# Substitutions in a nanobody designed against a DUF370 protein

The target was a DUF370 domain-containing protein from Eubacteriales.

Target sequence: MFLHLGGDIMVNTRDVIAILDVESVLDSRHSRNFISKQEKEGSIIRITDEETRSFVITEKSEGRRKKKNSVRQIKVYYSPISASTLQKRADLLIRSFSHTSSTNKEQNINI

Starting nanobody, numbered sequentially along the chain: QVQLVESGGGSVQAGGSLRLSCAASGRISSNAVMAWFRQAPGKERENVAVINEPIRYTYYAESVKGRFTISRDNAKNTVYLQMNSLKPEDTAVYYCAAGGEGRILAVDASDFQYWGQGTQVTVSS

The predicted pose of the binder on its target:
Amino acid sequence: MFLHLGGDIMVNTRDVIAILDVESVLDSRHSRNFISKQEKEGSIIRITDEETRSFVITEKSEGRRKKKNSVRQIKVYYSPISASTLQKRADLLIRSFSHTSSTNKEQNINI
Amino acid sequence: QVQLVESGGGSVQAGGSLRLSCAASGRISSNAVMAWFRQAPGKERENVAVINEPIRYTYYAESVKGRFTISRDNAKNTVYLQMNSLKPEDTAVYYCAAGGEGRILAVDASDFQYWGQGTQVTVSS
């Protein structure tokens, strides 16, 4: 399942670990420091030239662990779509797809 | 190593306008967050406006929304503050500030590494 973040960018909903409202991030020093760290590490993806409304954080690991070559990759997308809109879309996708507890999927997305 | 120089301050009657400029010299990233702060006598320095190029975001203090506009000319390494409908409460020393590397979401004064010397703005009734 894929969540559209704006422009031509889609991400697998399974990879999404957080969707953060830009105003909430600006009000939290811990959140600002996290996002700034990802920029310093080159892990930021700008979707459009429009104003950022949300940050979408993904974590992806390619395949099973292969010795010490397997790394978890964090990416932060600057989305022009509001966090509430993206969260609602992600919740609908997860609920329509899964027969397992959708509550667990929602908690993972909201953290 | 980096200098910020404010200009455009002065005295104006209430309801008037001023435009502040802040020229940066030295090595400042074009992605650095730029801001205006102000400090009135006996008060703490407060954020007035922030322009955050990495996220295409501008912030304004509630007391200045709709009256002040921050803008940036990256080619000239200059940030501006257009101040309209000025009030006596806007009387303060205005400081330009720039964030350092790795501070792409700077908001609080402690997030800014570089500061100008300030320019006085005085608004009389």
């Amino acid at each position: 399942m894929f969540l559209h973040l704006g422009g031509d960018i889609m991400v697998n909903t399974r990879d999404v670990i957080a969707i953060l409202d830009v105003e909430s991030v600006l009000d939290s020093r811990h959140s600002r420091n996290f996002i700034s760290k990802q920029e310093k590490e080159g892990s930021i993806i700008r979707i459009t030239d429009e104003e950022t409304r949300s940050f979408v954080i993904t974590e992806k690991s390619e395949g099973r662990r292969k010795k010490k070559n397997s790394v978890r990759q964090i990416k932060v997308y600057y989305s022009p779509i509001s966090a509430s809109t993206l969260q609602k879309r992600a919740d609908l996708l997860i609920r329509s797809f899964s027969h397992t507890s959708s509550t667990n999927k929602e908690q993972n997305i909201n953290i | 190593q980096v200098q910020l120089v404010e200009s455009g301050g002065g005295s104006v009657q209430a309801g008037g306008s001023l435009r502040l400029s802040c020229a940066a010299s030295g090595r400042i990233s074009s992605n650095a967050v730029m801001a205006w702060f102000r400090q009135a006598p006996g008060k703490e320095r407060e954020n007035v406006a922030v322009i955050n190029e990495p996220i295409r975001y501008t912030y304004y203090a509630e007391s200045v929304k709709g009256r002040f506009t921050i803008s940036r000319d990256n080619a000239k390494n200059t940030v501006y503050l257009q101040m309209n409908s000025l009030k006596p409460e806007d009387t303060a020393v205005y400081y330009c500030a720039a964030g350092g590397e790795g501070r792409i979401l700077a908001v609080d004064a402690s997030d800014f590494q570089y500061w100008g010397q300030g320019t006085q703005v005085t608004v009389s009734s």

All structures and binding effects described here were predicted by computation, and none was measured.

## R103N

The first candidate replaced R103 in the nanobody's CDR3, which lay near the like-charged R29 of the target. R103N was predicted to preserve affinity. The asparagine only grazed target S36, and the proximity of positive charges had apparently cost little. The starting design remained the baseline.

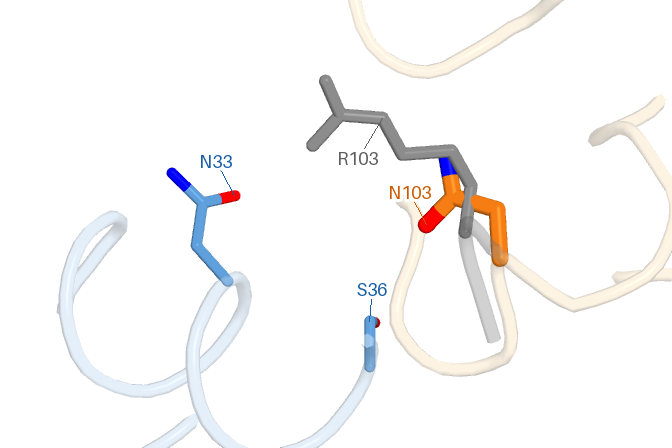
R103N is shown with target N33 and S36, with the old side chain in gray, the new one in orange and target residues in blue. Only one of the repeated predictions is pictured each time, with dashes for its possible hydrogen bonds; only those that persist from model to model count as bonds in the text.

## P54K

In CDR2, P54 formed a backbone hydrogen bond with R46, on a target strand. With P54K, the modelled complex stayed about as stable as before. Lysine retained that bond and formed a salt bridge with target E39, but also brought positive charge near R46. Attraction and repulsion may have cancelled, and the baseline was unchanged.

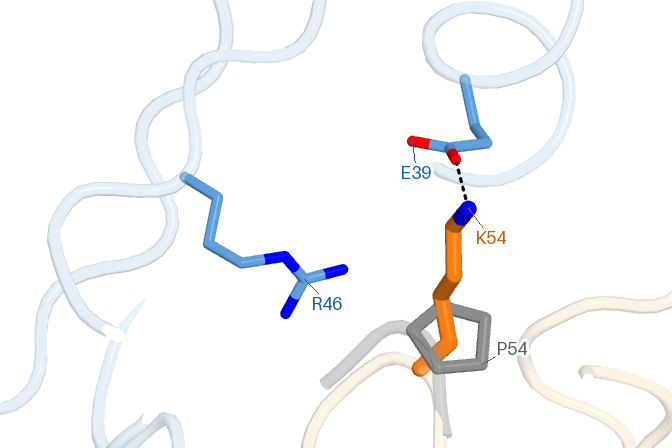
P54K is shown with target E39 and R46.

## P54S

The same proline, bonded through its backbone to target R46, was next changed to serine. Swapped into the baseline, P54S boosted predicted binding. Serine also hydrogen-bonded to R46. Removing the proline ring may have let the loop settle more comfortably, without the positive charge that lysine brought. This candidate became the baseline.

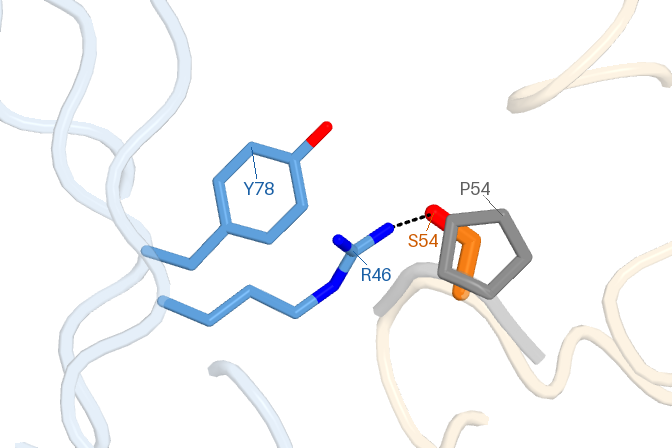
P54S is shown with target R46 and Y78.

## S110D

S110 in CDR3 hydrogen-bonded to R29, in a helical part of the target. The S110D candidate was predicted to bind about as strongly as the baseline. Although aspartate could in principle pair with arginine, it made only marginal contact with R29, which may explain why the added charge brought no benefit. Serine was retained.

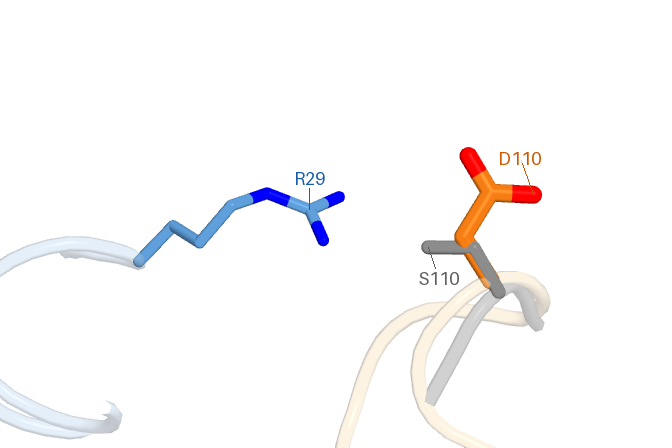
S110D is shown with target R29.

## S54Y

This candidate put tyrosine in place of the nanobody's S54, which hydrogen-bonded to target R46. For predicted binding, S54Y was inconsequential. Tyrosine kept a backbone bond to R46, rested against target E39 and Y78, and hydrogen-bonded to E39. Meanwhile, nanobody I55 lost contact with target F55, and nanobody R56 came near the like-charged R46. These shifts plausibly offset the new contacts, and serine stayed.

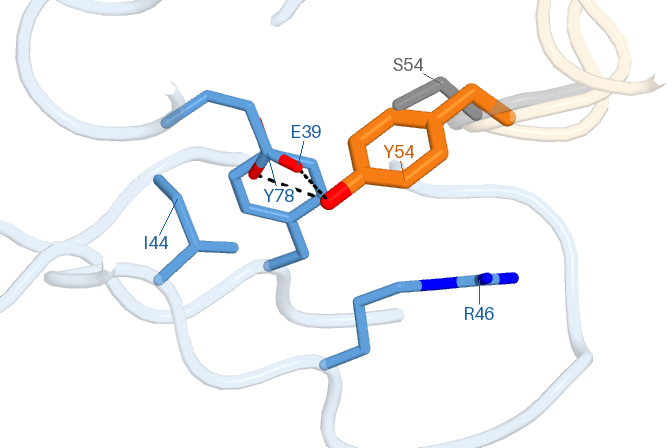
S54Y is shown with target E39, I44, R46 and Y78.

## I104Q

I104 in CDR3 lay against the target's helical residues S36 and E39. Introduced into the baseline, I104Q produced no net change in computed binding. Glutamine still leaned on E39 but no longer on S36. This polar patch did not seem to require a hydrophobic partner, and the substitution was not carried forward.

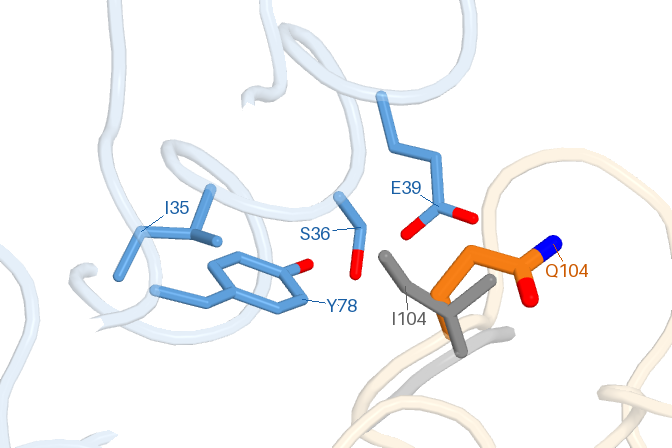
I104Q is shown with target I35, S36, E39 and Y78.

## D111N

D111 in CDR3 formed salt bridges with target R29 and R32. D111N was predicted to lower affinity sharply. The nanobody could no longer be placed reliably on the target, so no new contacts could be assigned. Because asparagine is about the size of aspartate but neutral, the lost charge was the likely cause. The baseline kept its aspartate.

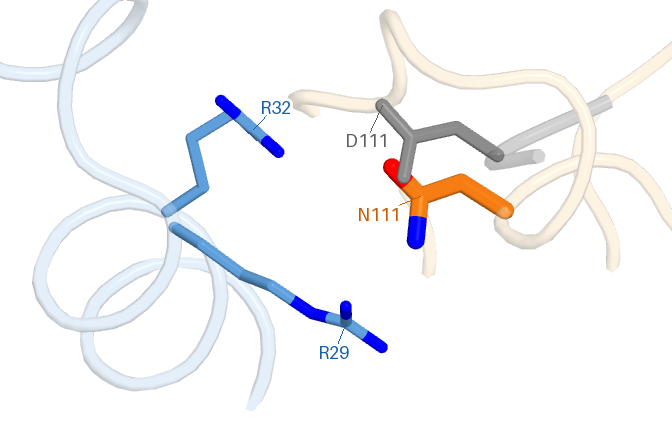
D111N is shown with target R29 and R32.

## D111R

The next candidate reversed the charge of nanobody D111, the salt-bridge partner of target R29 and R32. Owing to D111R, the modelled complex weakened greatly. Its binding geometry was again uncertain. An arginine here would forfeit the attraction to the target's arginines and probably be repelled by them. The substitution was discarded.

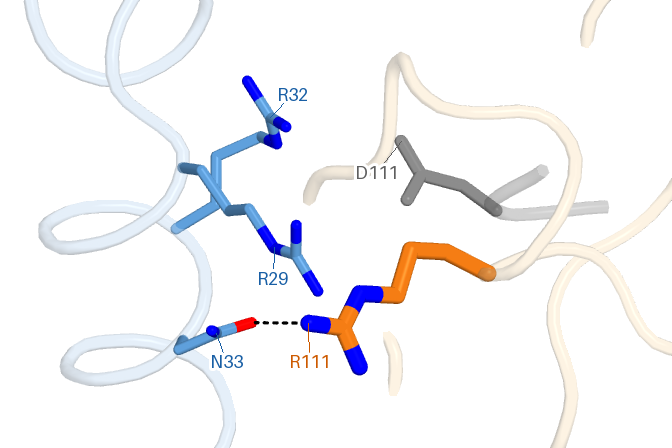
D111R is shown with target R29, R32 and N33.

## R56K/D108W

In the baseline, R56 of CDR2 touched the target's loop residues E50 and E51, while D108 of CDR3 formed salt bridges with target R29 and R32. Together, R56K/D108W impaired predicted binding, and no dependable arrangement of the complex emerged. Exchanging an acid for a bulky neutral ring was the more drastic change chemically, but this candidate could not separate the effects of the substitutions. Neither was kept.

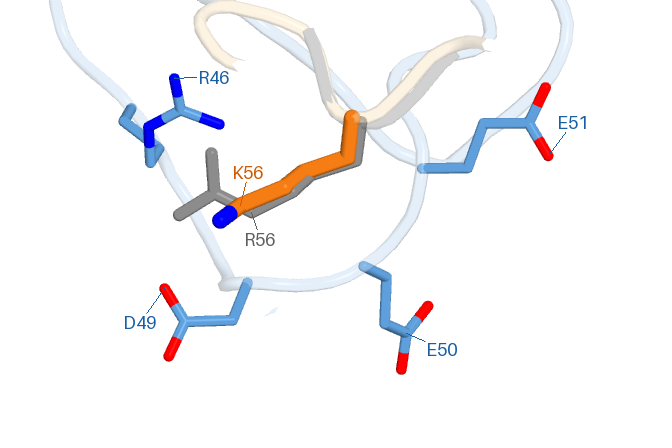
R56K is shown with target R46, D49, E50 and E51.

## D111E

Here nanobody D111, paired with target R29 and R32, was lengthened by a methylene group. The D111E candidate was predicted to bind more strongly than the baseline. Glutamate kept the salt bridge to R32 but not the one to R29, and nanobody R103 gained a hydrogen bond to target N33. The longer side chain may have preserved the needed charge while letting CDR3 sit better against the helical surface. D111E joined P54S in the baseline.

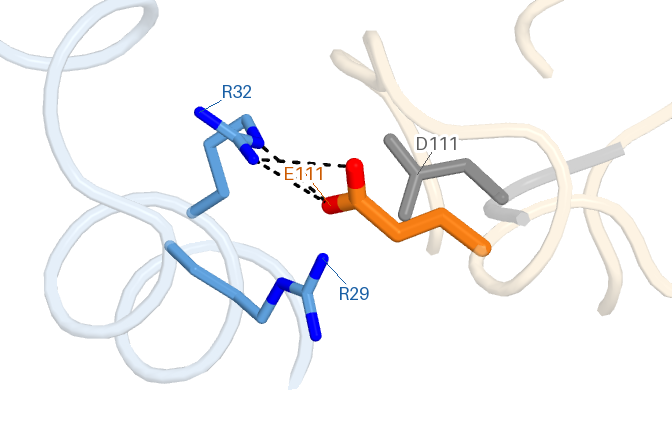
D111E is shown with target R29 and R32.

## V33T

V33 in the nanobody's CDR1 had no persistent contact with the target. For predicted binding, V33T was very harmful. Threonine made no lasting contact either, so the interface contacts did not explain the loss. One possibility is that valine supported the binding loops from within, a role that a similarly shaped but polar residue could fill poorly. Valine was retained.

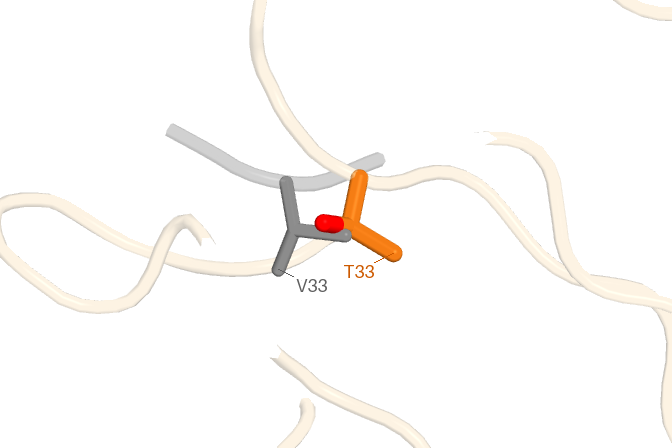
V33T is shown, with no target residue near enough to be drawn.

## D108N

Nanobody D108 lay against target R29 and formed salt bridges with it and with R32. Introduced into the baseline, D108N produced a loss in computed binding. Asparagine only brushed R32, and the salt bridges were gone. This suggested that the charge mattered, consistent with the earlier candidate containing D108W. Aspartate stayed.

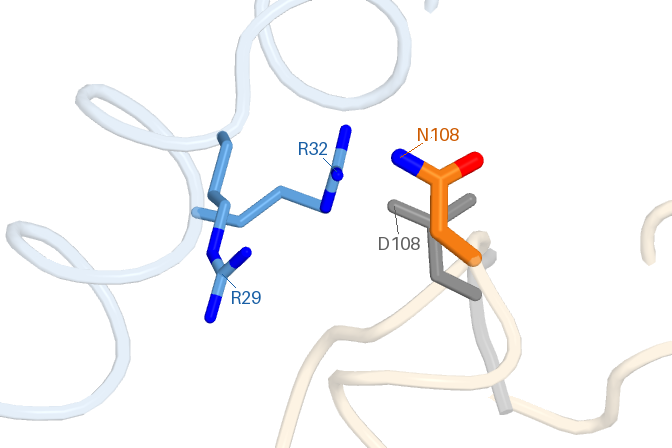
D108N is shown with target R29 and R32.

## N52Y/G99A

Neither N52 in CDR2 nor G99 in CDR3 touched the target consistently. N52Y/G99A was predicted to enhance affinity greatly. The tyrosine reached target L26, and nanobody E111 now rested against target R29, while the alanine still had no regular target contact. An aromatic ring suits an exposed leucine, and alanine could have stiffened CDR3, but neither substitution was tested alone, so the gain could be credited only to the pair. Both entered the baseline.

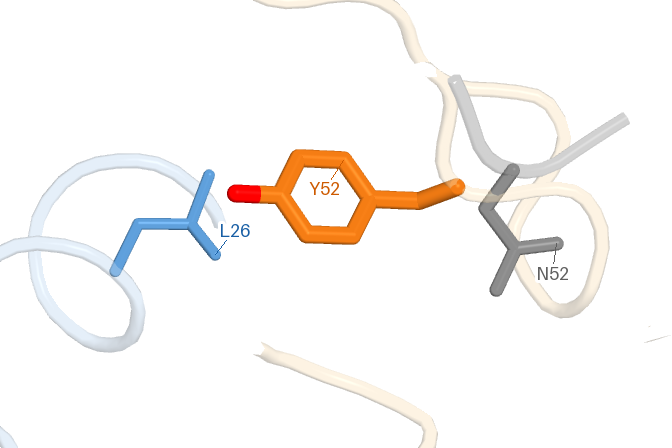
N52Y is shown with target L26.

## Y57M/R103N

Y57 in CDR2 touched target V22, L26 and E51 and hydrogen-bonded to E23, while R103 in CDR3 hydrogen-bonded to target N33. With Y57M/R103N, the modelled complex remained about as strong as before. Methionine kept the contacts with L26 and E51 but lost V22 and E23, and asparagine made only slight contact with target S36.

Elsewhere, nanobody L105 gained a backbone hydrogen bond to target R32, and nanobody I55 lost one to target T52. Retained hydrophobic contact with L26 may have helped the interface absorb these changes. The baseline did not change.

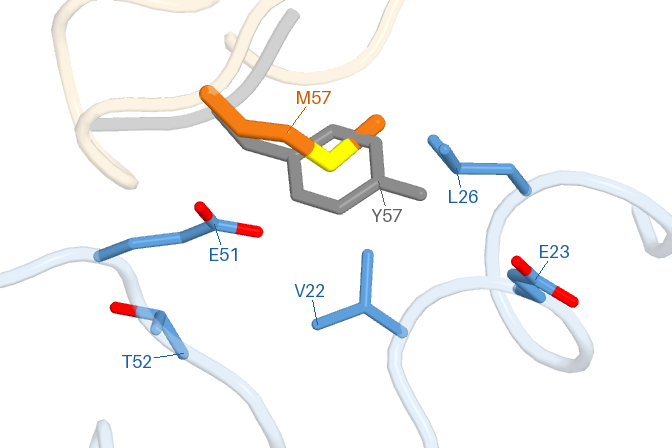
Y57M is shown with target V22, E23, L26, E51 and T52.

## E111Q

Nanobody E111 lay against target R29 and formed a salt bridge with R32. Swapped into the baseline, E111Q impaired predicted binding. Glutamine offered R32 a hydrogen bond in place of the salt bridge, and nanobody S110 lost its bond to R29. As with D111N, an amide seemed unable to stand in for an acid, so glutamate was kept.

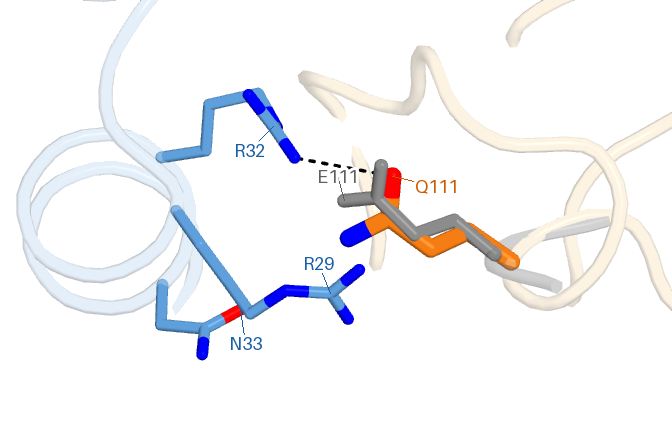
E111Q is shown with target R29, R32 and N33.

## S54D

In this baseline, nanobody S54 bonded to target R46 through the backbone. The S54D candidate was predicted to bind about as strongly as the baseline. Aspartate formed a salt bridge with R46 and both touched and hydrogen-bonded to target Y78, while nanobody R56 gained contact with target D49. However, the aspartate also sat near the like-charged target E39. This mirrored P54K: between an acid and a base, either charge probably met both attraction and repulsion. Serine stayed.

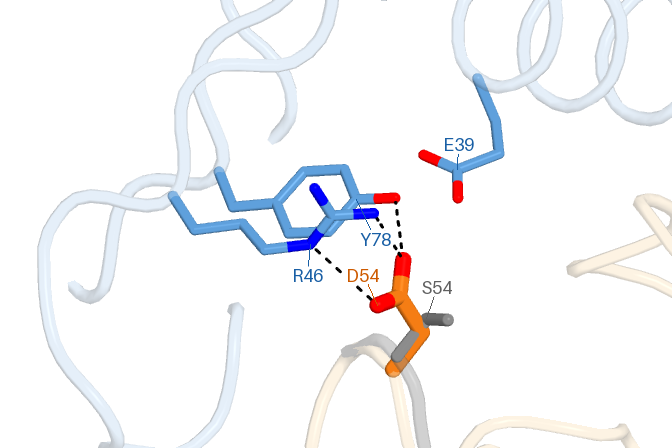
S54D is shown with target E39, R46 and Y78.

## The final design

The best design carried N52Y/P54S/G99A/D111E. It was predicted to bind far better than the starting nanobody, and its interface was modelled with confidence.

Final nanobody sequence: QVQLVESGGGSVQAGGSLRLSCAASGRISSNAVMAWFRQAPGKERENVAVIYESIRYTYYAESVKGRFTISRDNAKNTVYLQMNSLKPEDTAVYYCAAAGEGRILAVDASEFQYWGQGTQVTVSS

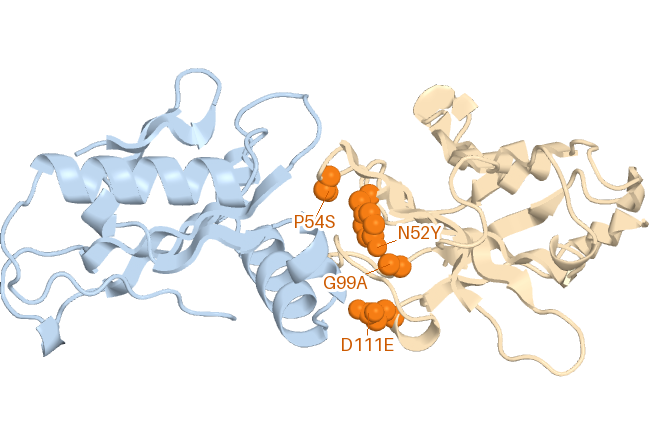
The whole final complex is shown with the target in pale blue, the nanobody in pale orange and the side chains that differ from the start as orange spheres.

## What this target wanted from a binder

The predictions most clearly favored acidic side chains facing target R29 and R32: aspartate at nanobody position 108 and an acid at 111, preferably glutamate. An extra acid at 110 added nothing.

They also favored a design that covered target L26 with hydrophobic and aromatic side chains, supplied by nanobody Y52, Y57, L105 and V107, with Y52 supported only in combination with A99. Nanobody I55 lay against target T52, F55 and Y78 and bonded to the backbone of T52. Like L105 and V107, it was never varied, so its role rested on modelled contacts alone.

At nanobody position 54, serine was favored over proline, and tyrosine or aspartate offered no further gain. Positions 103 and 104 tolerated neutral polar residues, and 57 accepted methionine alongside R103N. The changes to avoid, according to the predictions, were neutralizing 108 or 111, placing a positive charge at 111, and replacing V33 with threonine, even though that valine had no lasting contact with the target.